# Designing a nanobody against MraZ

The target was the transcriptional regulator MraZ from Kordiimonadaceae.

Target sequence: MALFLSTFTMKVDKKGRVSVPAPFRAAVDGGSFKGVVVYRALKGHFLEGADLAYLEDLSQKIYSDFGPFDDDQMAVATAILAGASQLPFDGDGRVLLPPDLKAFAGIEDQATFAGIGHKFQVWNPAAFEAHKAAQLPLAPKAAAKLTPFPPRGQS

Starting nanobody, numbered sequentially along the chain: QVQLVESGGGLVQPGGSLRLSCAASGFIISDFVMGWYRQAPGKQRELVARFFGGGVAVYADSVKGRFTISGDNAKNTVYLQMNSLKPEDTAVYYCNARGYDPYRDGKAYDYWGQGTQVTVSS

Modelled complex:
């Protein structure tokens, strides 16, 4: 499973092309799909992205957690799976952001890529700075709730 | 049809408060980056606030700490709470929804309301 770390602000051209940060491209390089999968976040006007394997795992979890014909399953699958775009890298490591996703996130001539572990986020840069300012003061109390790491050798 | 209708403007004394409302129809506000802009006489329209949801908003430096943008998805309405008003806040305030228009080469397309006048004066 890919690991996405760090924050990068990248230029978006007039056609909606943007370089995916080199470390993020390296993180997905081991997969069969040479690109990233991107979809609308549920809790705000930003995008989430990951490798295809993450979306396969998420799809499995949606169907196992809700069961068939569950209204909540349909809502989540429609929003995330049907709304996802597989964005292949071009020869320069760029993807074309679909115009509707670009507009949803308020992305114009720059996009901030924020690695948050097994997925990353794509933001309007000013919105990301506001998001970070709201999140960082909460981190000490939240981090204190983490349990110790499991002993080495567990899966 | 997309429609944005602002209300809540008026005359208020310095230090006072107003709450602007923007009722949207023809779309769901949670699908758009909603915002407030203002234009004073003889000046360019400027950003006041943009609402990105999830507790995330971007404000002009001149209004930070005094103005708060929020949304009510059930009423399909965006609000601007304006506190500690100053004469410099006198302007027409416009509600904005930023969307996608395929006929504009993929560029963002703004939907605007007609505006509501806010006047801060003794």
């Amino acid at each position: 499973m890919a690991l996405f770390l760090s924050t990068f602000t990248m230029k978006v051209d007039k056609k909606g092309r943007v370089s995916v940060p080199a470390p993020f491209r390296a993180a997905v390089d081991g997969g069969s799909f040479k690109g990233v999968v991107v979809y609308r976040a549920l809790k705000g006007h930003f995008l989430e992205g990951a490798d295809l394997a993450y979306l396969e795992d998420l799809s499995q979890k949606i169907y196992s957690d809700f069961g068939p014909f569950d209204d909540d399953q349909m809502a989540v699958a429609t929003a995330i799976l049907a709304g996802a775009s597989q964005l292949p890298f071009d020869g320069d490591g760029r993807v074309l952001l679909p115009p509707d996703l670009k507009a949803f996130a308020g992305i114009e001539d720059q996009a901030t890529f924020a690695g948050i572990g097994h997925k990353f986020q794509v933001w309007n840069p000013a919105a990301f700075e506001a998001h970070k300012a709201a999140q960082l003061p909460l981190a000490p109390k939240a981090a204190a709730k983490l349990t110790p790491f499991p002993p080495r050798g567990q899966s | 049809q997309v429609q944005l209708v602002e209300s809540g403007g008026g005359l208020v004394q310095p230090g006072g408060s107003l709450r602007l409302s923007c009722a949207a129809s023809g779309f769901i506000i949670s699908d758009f980056v909603m915002g407030w802009y203002r234009q004073a006489p003889g000046k360019q329209r400027e950003l006041v606030a943009r609402f990105f949801g999830g507790g995330v908003a971007v404000y002009a430096d001149s209004v930070k700490g005094r103005f708060t943008i929020s949304g009510d998805n059930a009423k399909n309405t965006v609000y601007l709470q304006m506190n500690s008003l100053k004469p410099e806040d006198t302007a027409v305030y416009y509600c904005n929804a930023r969307g996608y228009d395929p006929y504009r080469d993929g560029k963002a397309y703004d939907y605007w309301g007609q505006g509501t006048q806010v006047t801060v004066s003794s």

All structures and effects described here came from computer prediction, and none was confirmed by experiment.

## The CDR2 loop

The first design carried the swap G53K in the nanobody's CDR2, where glycine had only grazed target residues K43, G44 and H45. Predicted affinity decreased sharply. The variant could not be placed reliably on the target, suggesting that a long side chain had no room here or that the loop needed glycine's unusual backbone freedom.

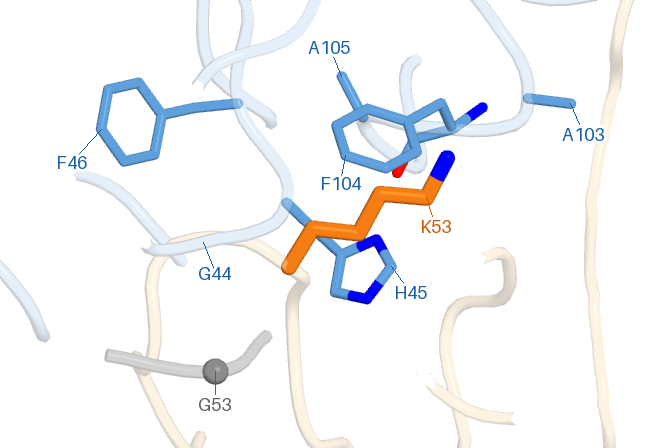
G53K laid onto the parent's pose near target G44, H45 and F46, with the old side chain gray, the new one orange and target residues blue. Each close-up shows one of several predicted models, with close polar atoms joined by dashes; some don't hold up in repeat predictions, and the text doesn't count them.

The adjacent glycine, whose backbone formed a hydrogen bond with the backbone of target K43, was changed by G54A. This swap was predicted to be neutral, and the starting sequence remained the parent. Alanine lost the hydrogen bond and only brushed K43, so that bond was apparently dispensable.

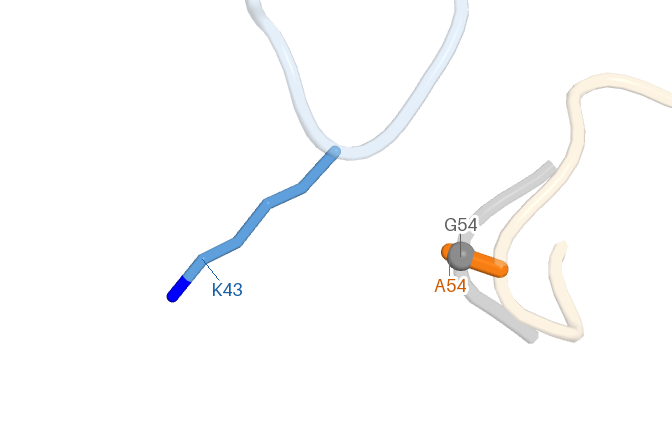
G54A beside target K43.

R50H replaced a CDR2 arginine that had made marginal contact with target G106, E108 and N124. The calculation disfavored the swap. Histidine held no lasting contact with the target. Being shorter and mostly uncharged, it probably gave up an attraction to the acidic E108, which arginine can provide even without close packing.

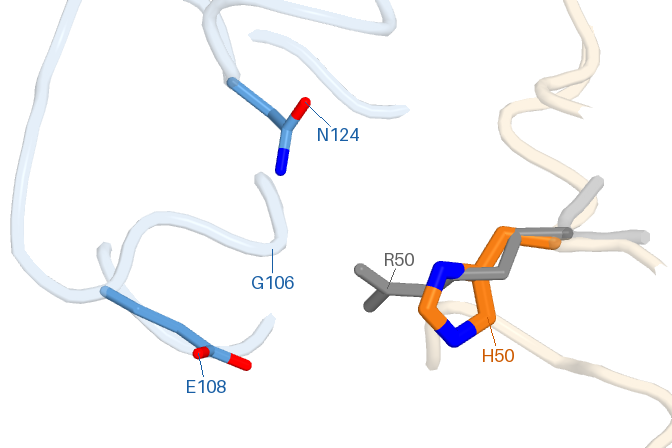
R50H with target G106, E108 and N124.

G53Q put glutamine in place of the glycine lying lightly against target K43, G44 and H45. This design was predicted to bind far worse than the parent, and no dependable binding arrangement emerged. Because neutral glutamine fared like lysine, the likely problem was bulk or backbone geometry rather than positive charge.

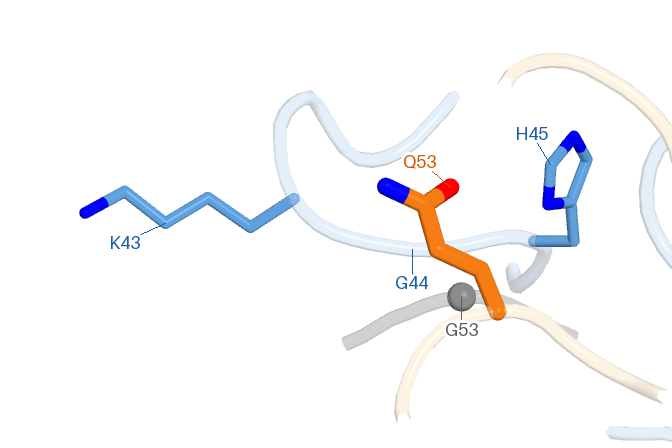
G53Q with target K43, G44 and H45.

In G54Y, tyrosine replaced the glycine that was hydrogen-bonded to the backbone of target K43. Predicted affinity increased, and this design became the parent. The hydrogen bond gave way to packing against target K43 and G44. An aromatic ring can lie along the hydrocarbon stem of a lysine, but these contacts alone did not establish the cause of the gain, since replacing glycine also restricts a loop's motion.

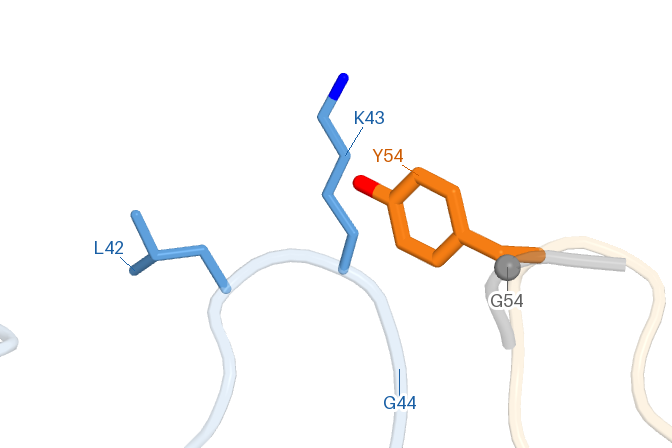
G54Y with target L42, K43 and G44.

## CDR1 and CDR2 around the target's H45 loop

V33F enlarged a CDR1 valine that rested against target H45. The swap was predicted to weaken binding severely. The model found no trustworthy position for the nanobody, most likely because a phenyl ring could not fit a space suited to a small, branched side chain.

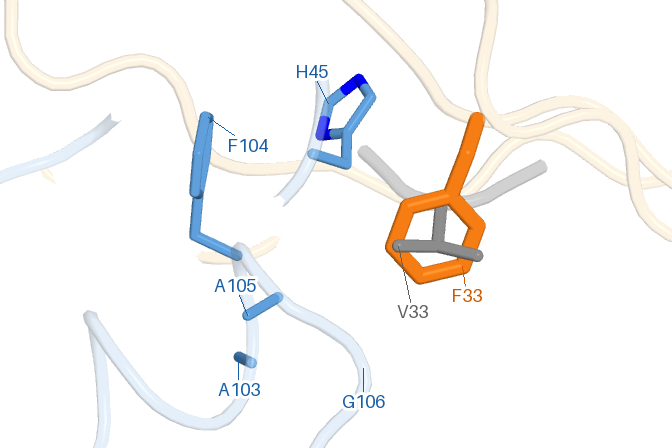
V33F with target H45 and A103 through G106.

One position earlier, F32W exchanged phenylalanine for tryptophan at a residue whose backbone was hydrogen-bonded to target H45. Predicted affinity stayed about the same, and the parent was retained. Tryptophan preserved the hydrogen bond and added no contact, consistent with neither ring contributing much directly.

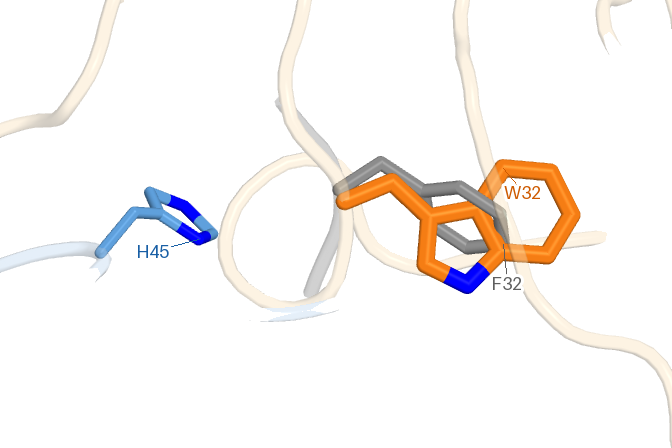
F32W beside target H45.

F52S altered a well-connected CDR2 residue. The phenylalanine made a backbone-to-backbone hydrogen bond with target H45 and pressed against H45, N124 and A127. The calculation strongly disfavored serine, and the complex no longer took a well-defined form. Serine could in principle make the same backbone bond, so the loss probably came from removing the ring that bridged the target's H45 loop and the helix bearing A127.

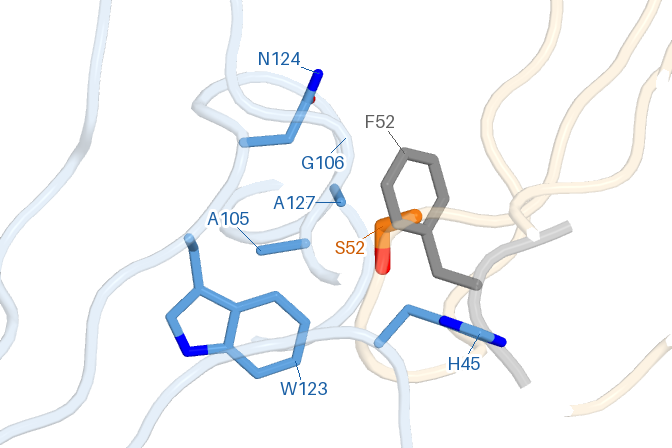
F52S laid onto the parent's pose, with target H45, N124 and A127 among the surrounding residues.

Y54E substituted glutamate for the tyrosine lying against target K43 and G44. The design was predicted to bind about as well as the parent, so tyrosine stayed. Glutamate still leaned on K43, though without a salt bridge or the contact with G44. The position evidently did not require an aromatic ring.

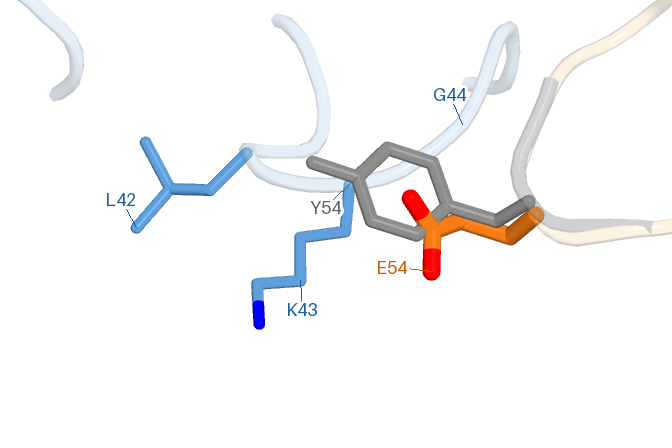
Y54E with target L42, K43 and G44.

F32L placed leucine at the CDR1 position where phenylalanine had offered a backbone hydrogen bond to target H45. The swap was predicted to strengthen binding and was carried forward, with Y54, as the new parent. Leucine packed against target A103, and the surrounding contacts shifted. Nanobody V33 reached target G106, while nanobody Y100 exchanged its contact with target D100 for K102 and A103. The backbone hydrogen bonds from nanobody positions 30 and 32 to target H45 disappeared. The smaller, aliphatic side chain may have let the nanobody settle more closely against the helix containing A103.

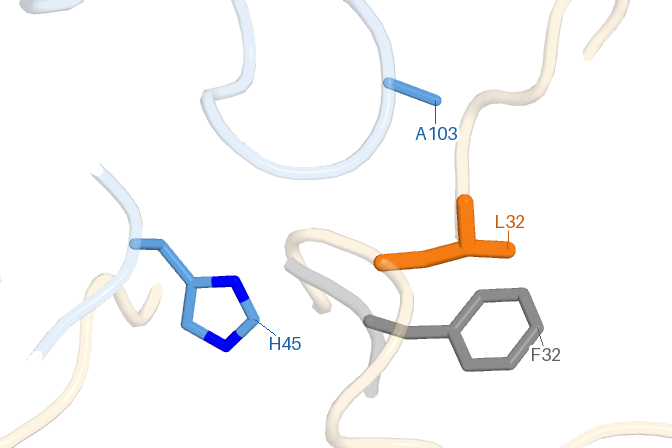
F32L with target H45 and A103.

## CDR3 and the neighboring loops

Y100F removed the hydroxyl from a CDR3 tyrosine that lay against target P99, K102 and A103 and formed a hydrogen bond with the backbone of target I107. The effect was predicted to be neutral, leaving the parent in place. Phenylalanine kept the packing without the hydrogen bond, which suggested that the ring supplied most of this residue's contribution.

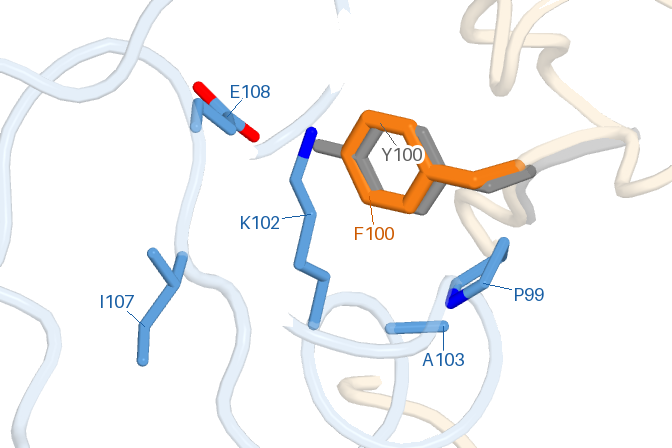
Y100F with target P99, K102, A103 and I107.

Back in CDR2, Y54P introduced proline where the parent's tyrosine now packed against target K43 alone. Predicted affinity was essentially unchanged, and the swap was not kept. Proline scarcely reached K43. Elsewhere, nanobody V33 lost contact with target G106, nanobody V56 with target A127, and nanobody Y100 lost its hydrogen bond to target I107. The contacts did not explain why proline did as well as tyrosine, but the result argued against K43 packing being essential.

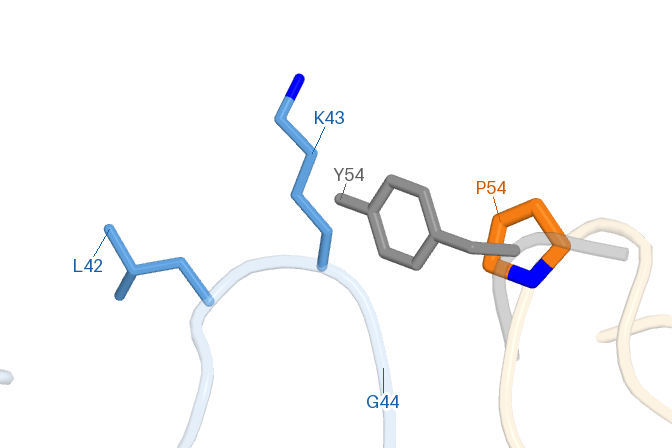
Y54P with target L42, K43 and G44.

F52Y added a hydroxyl to the phenylalanine that was bonded to the backbone of target H45 and nestled against H45, N124 and A127. This design was predicted to bind much worse, and its placement on the target became uncertain. A snug, enclosed site would account for this: the hydroxyl would need both extra room and a hydrogen-bonding partner. Together with the serine result, it pointed to a close match between this site and phenylalanine.

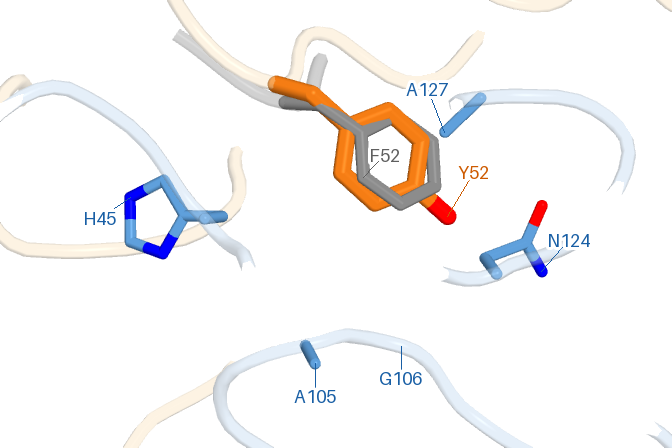
F52Y with target H45, A105, G106, N124 and A127.

Y54E was then tested in the parent containing L32, again replacing a tyrosine in contact with target K43. The calculation neither favored nor disfavored it, and tyrosine was retained. Glutamate maintained the contact with K43, as it had before. Placing a negative charge beside that lysine brought no evident advantage, perhaps because both side chains remained exposed to water.

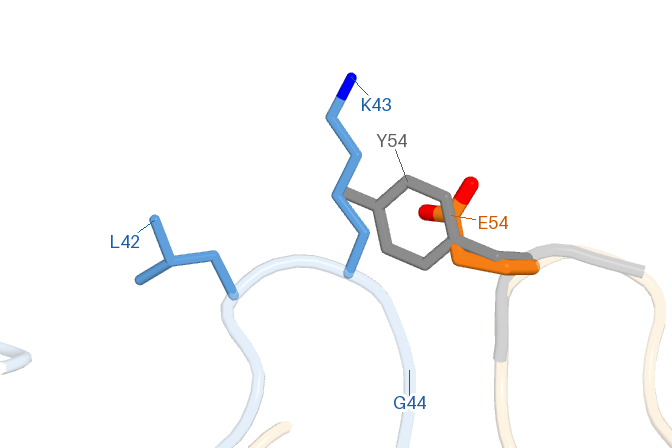
Y54E in the L32 background, with target L42, K43 and G44.

R98H replaced the CDR3 arginine that formed a salt bridge with target E108. Predicted affinity decreased. Histidine touched target A103 instead, and the interface drifted toward its earlier arrangement. Nanobody S30 and L32 made backbone hydrogen bonds to target H45, and nanobody Y100 moved from target K102 back to D100. The contacts of nanobody L32 with target A103 and of nanobody V33 with target G106 were lost. Arginine's reach and charge probably helped to hold the nanobody in the parent's orientation.

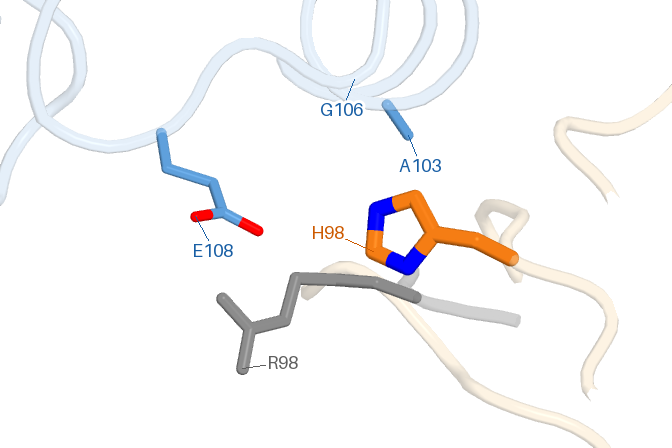
R98H with target A103, G106 and E108.

G99V put a branched side chain on the next CDR3 residue, a glycine that only skimmed target A103. The swap was predicted to be strongly deleterious. Valine made no persistent contact of its own, and the salt bridge between nanobody R98 and target E108 broke. As with R98H, nanobody L32 and V33 left target A103 and G106, the CDR1 backbone bonds to target H45 returned, and nanobody Y100 touched target D100. Valine may have crowded the interface or reshaped the loop enough to displace the neighboring arginine.

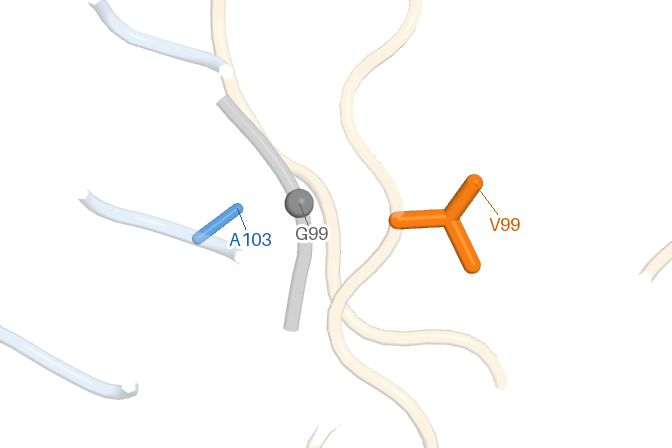
G99V beside target A103.

V33Y substituted tyrosine for the CDR1 valine, which in this parent sat against both target H45 and G106. Predicted affinity decreased steeply, and the model could not settle on a credible complex. The result echoed V33F and supported the inference that this site was too cramped for an aromatic ring, with or without a hydroxyl.

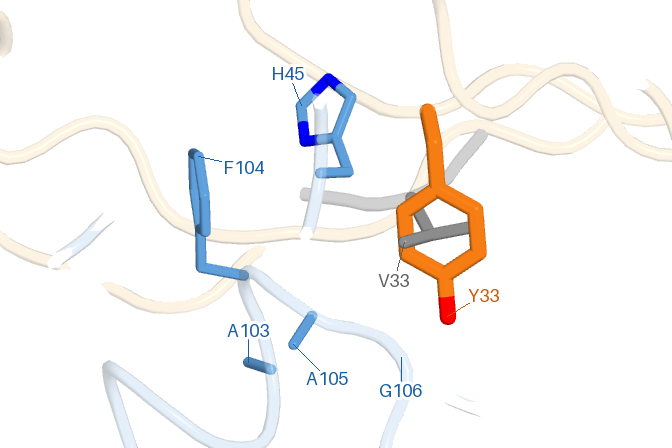
V33Y with target H45 and A103 through G106.

## The interface as a whole

The best design combined G54Y and F32L. It was predicted to bind far better than the starting nanobody, and its interface was modelled with confidence.

Best sequence: QVQLVESGGGLVQPGGSLRLSCAASGFIISDLVMGWYRQAPGKQRELVARFFGYGVAVYADSVKGRFTISGDNAKNTVYLQMNSLKPEDTAVYYCNARGYDPYRDGKAYDYWGQGTQVTVSS

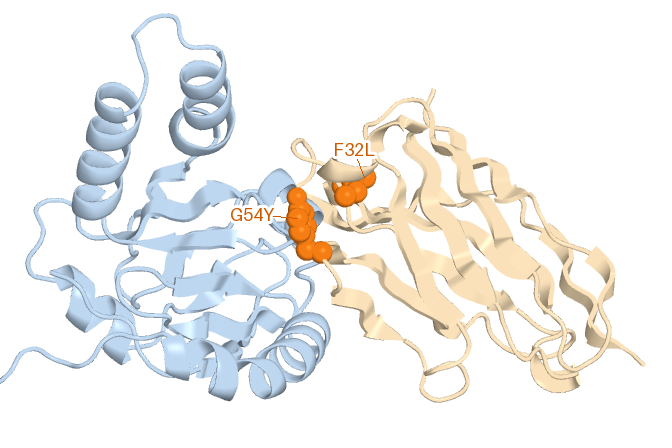
The whole complex, with the target pale blue, the nanobody pale orange and the changed side chains, L32 and Y54, as orange spheres.

The predictions favored a close fit around target H45. Nanobody position 52 called for phenylalanine, with its backbone bonded to H45 and its ring against target H45, N124 and A127; both serine and tyrosine were strongly disfavored. Position 33 suited the compact valine, which met target H45 and G106, and did not accept either aromatic replacement. Nanobody V56 and V58 extended the packing over target W123, A126, A127 and H131, although neither was varied.

Along the target's helix from P99 to A103, the calculation preferred leucine to a larger ring at nanobody position 32, and it accepted tyrosine or phenylalanine at position 100. Beside target E108, it favored long, positively charged side chains. Nanobody R50 and R98 both formed salt bridges with that glutamate in the best design, and histidine was predicted to weaken binding at either position.

Nanobody position 54, next to target K43, was the permissive site. Tyrosine was favored over glycine, glutamate and proline each did about as well as tyrosine, and alanine offered no gain over glycine. By contrast, the predictions favored leaving nanobody G53 and G99 alone: although they made little contact, every side chain tried there brought a large loss in predicted affinity.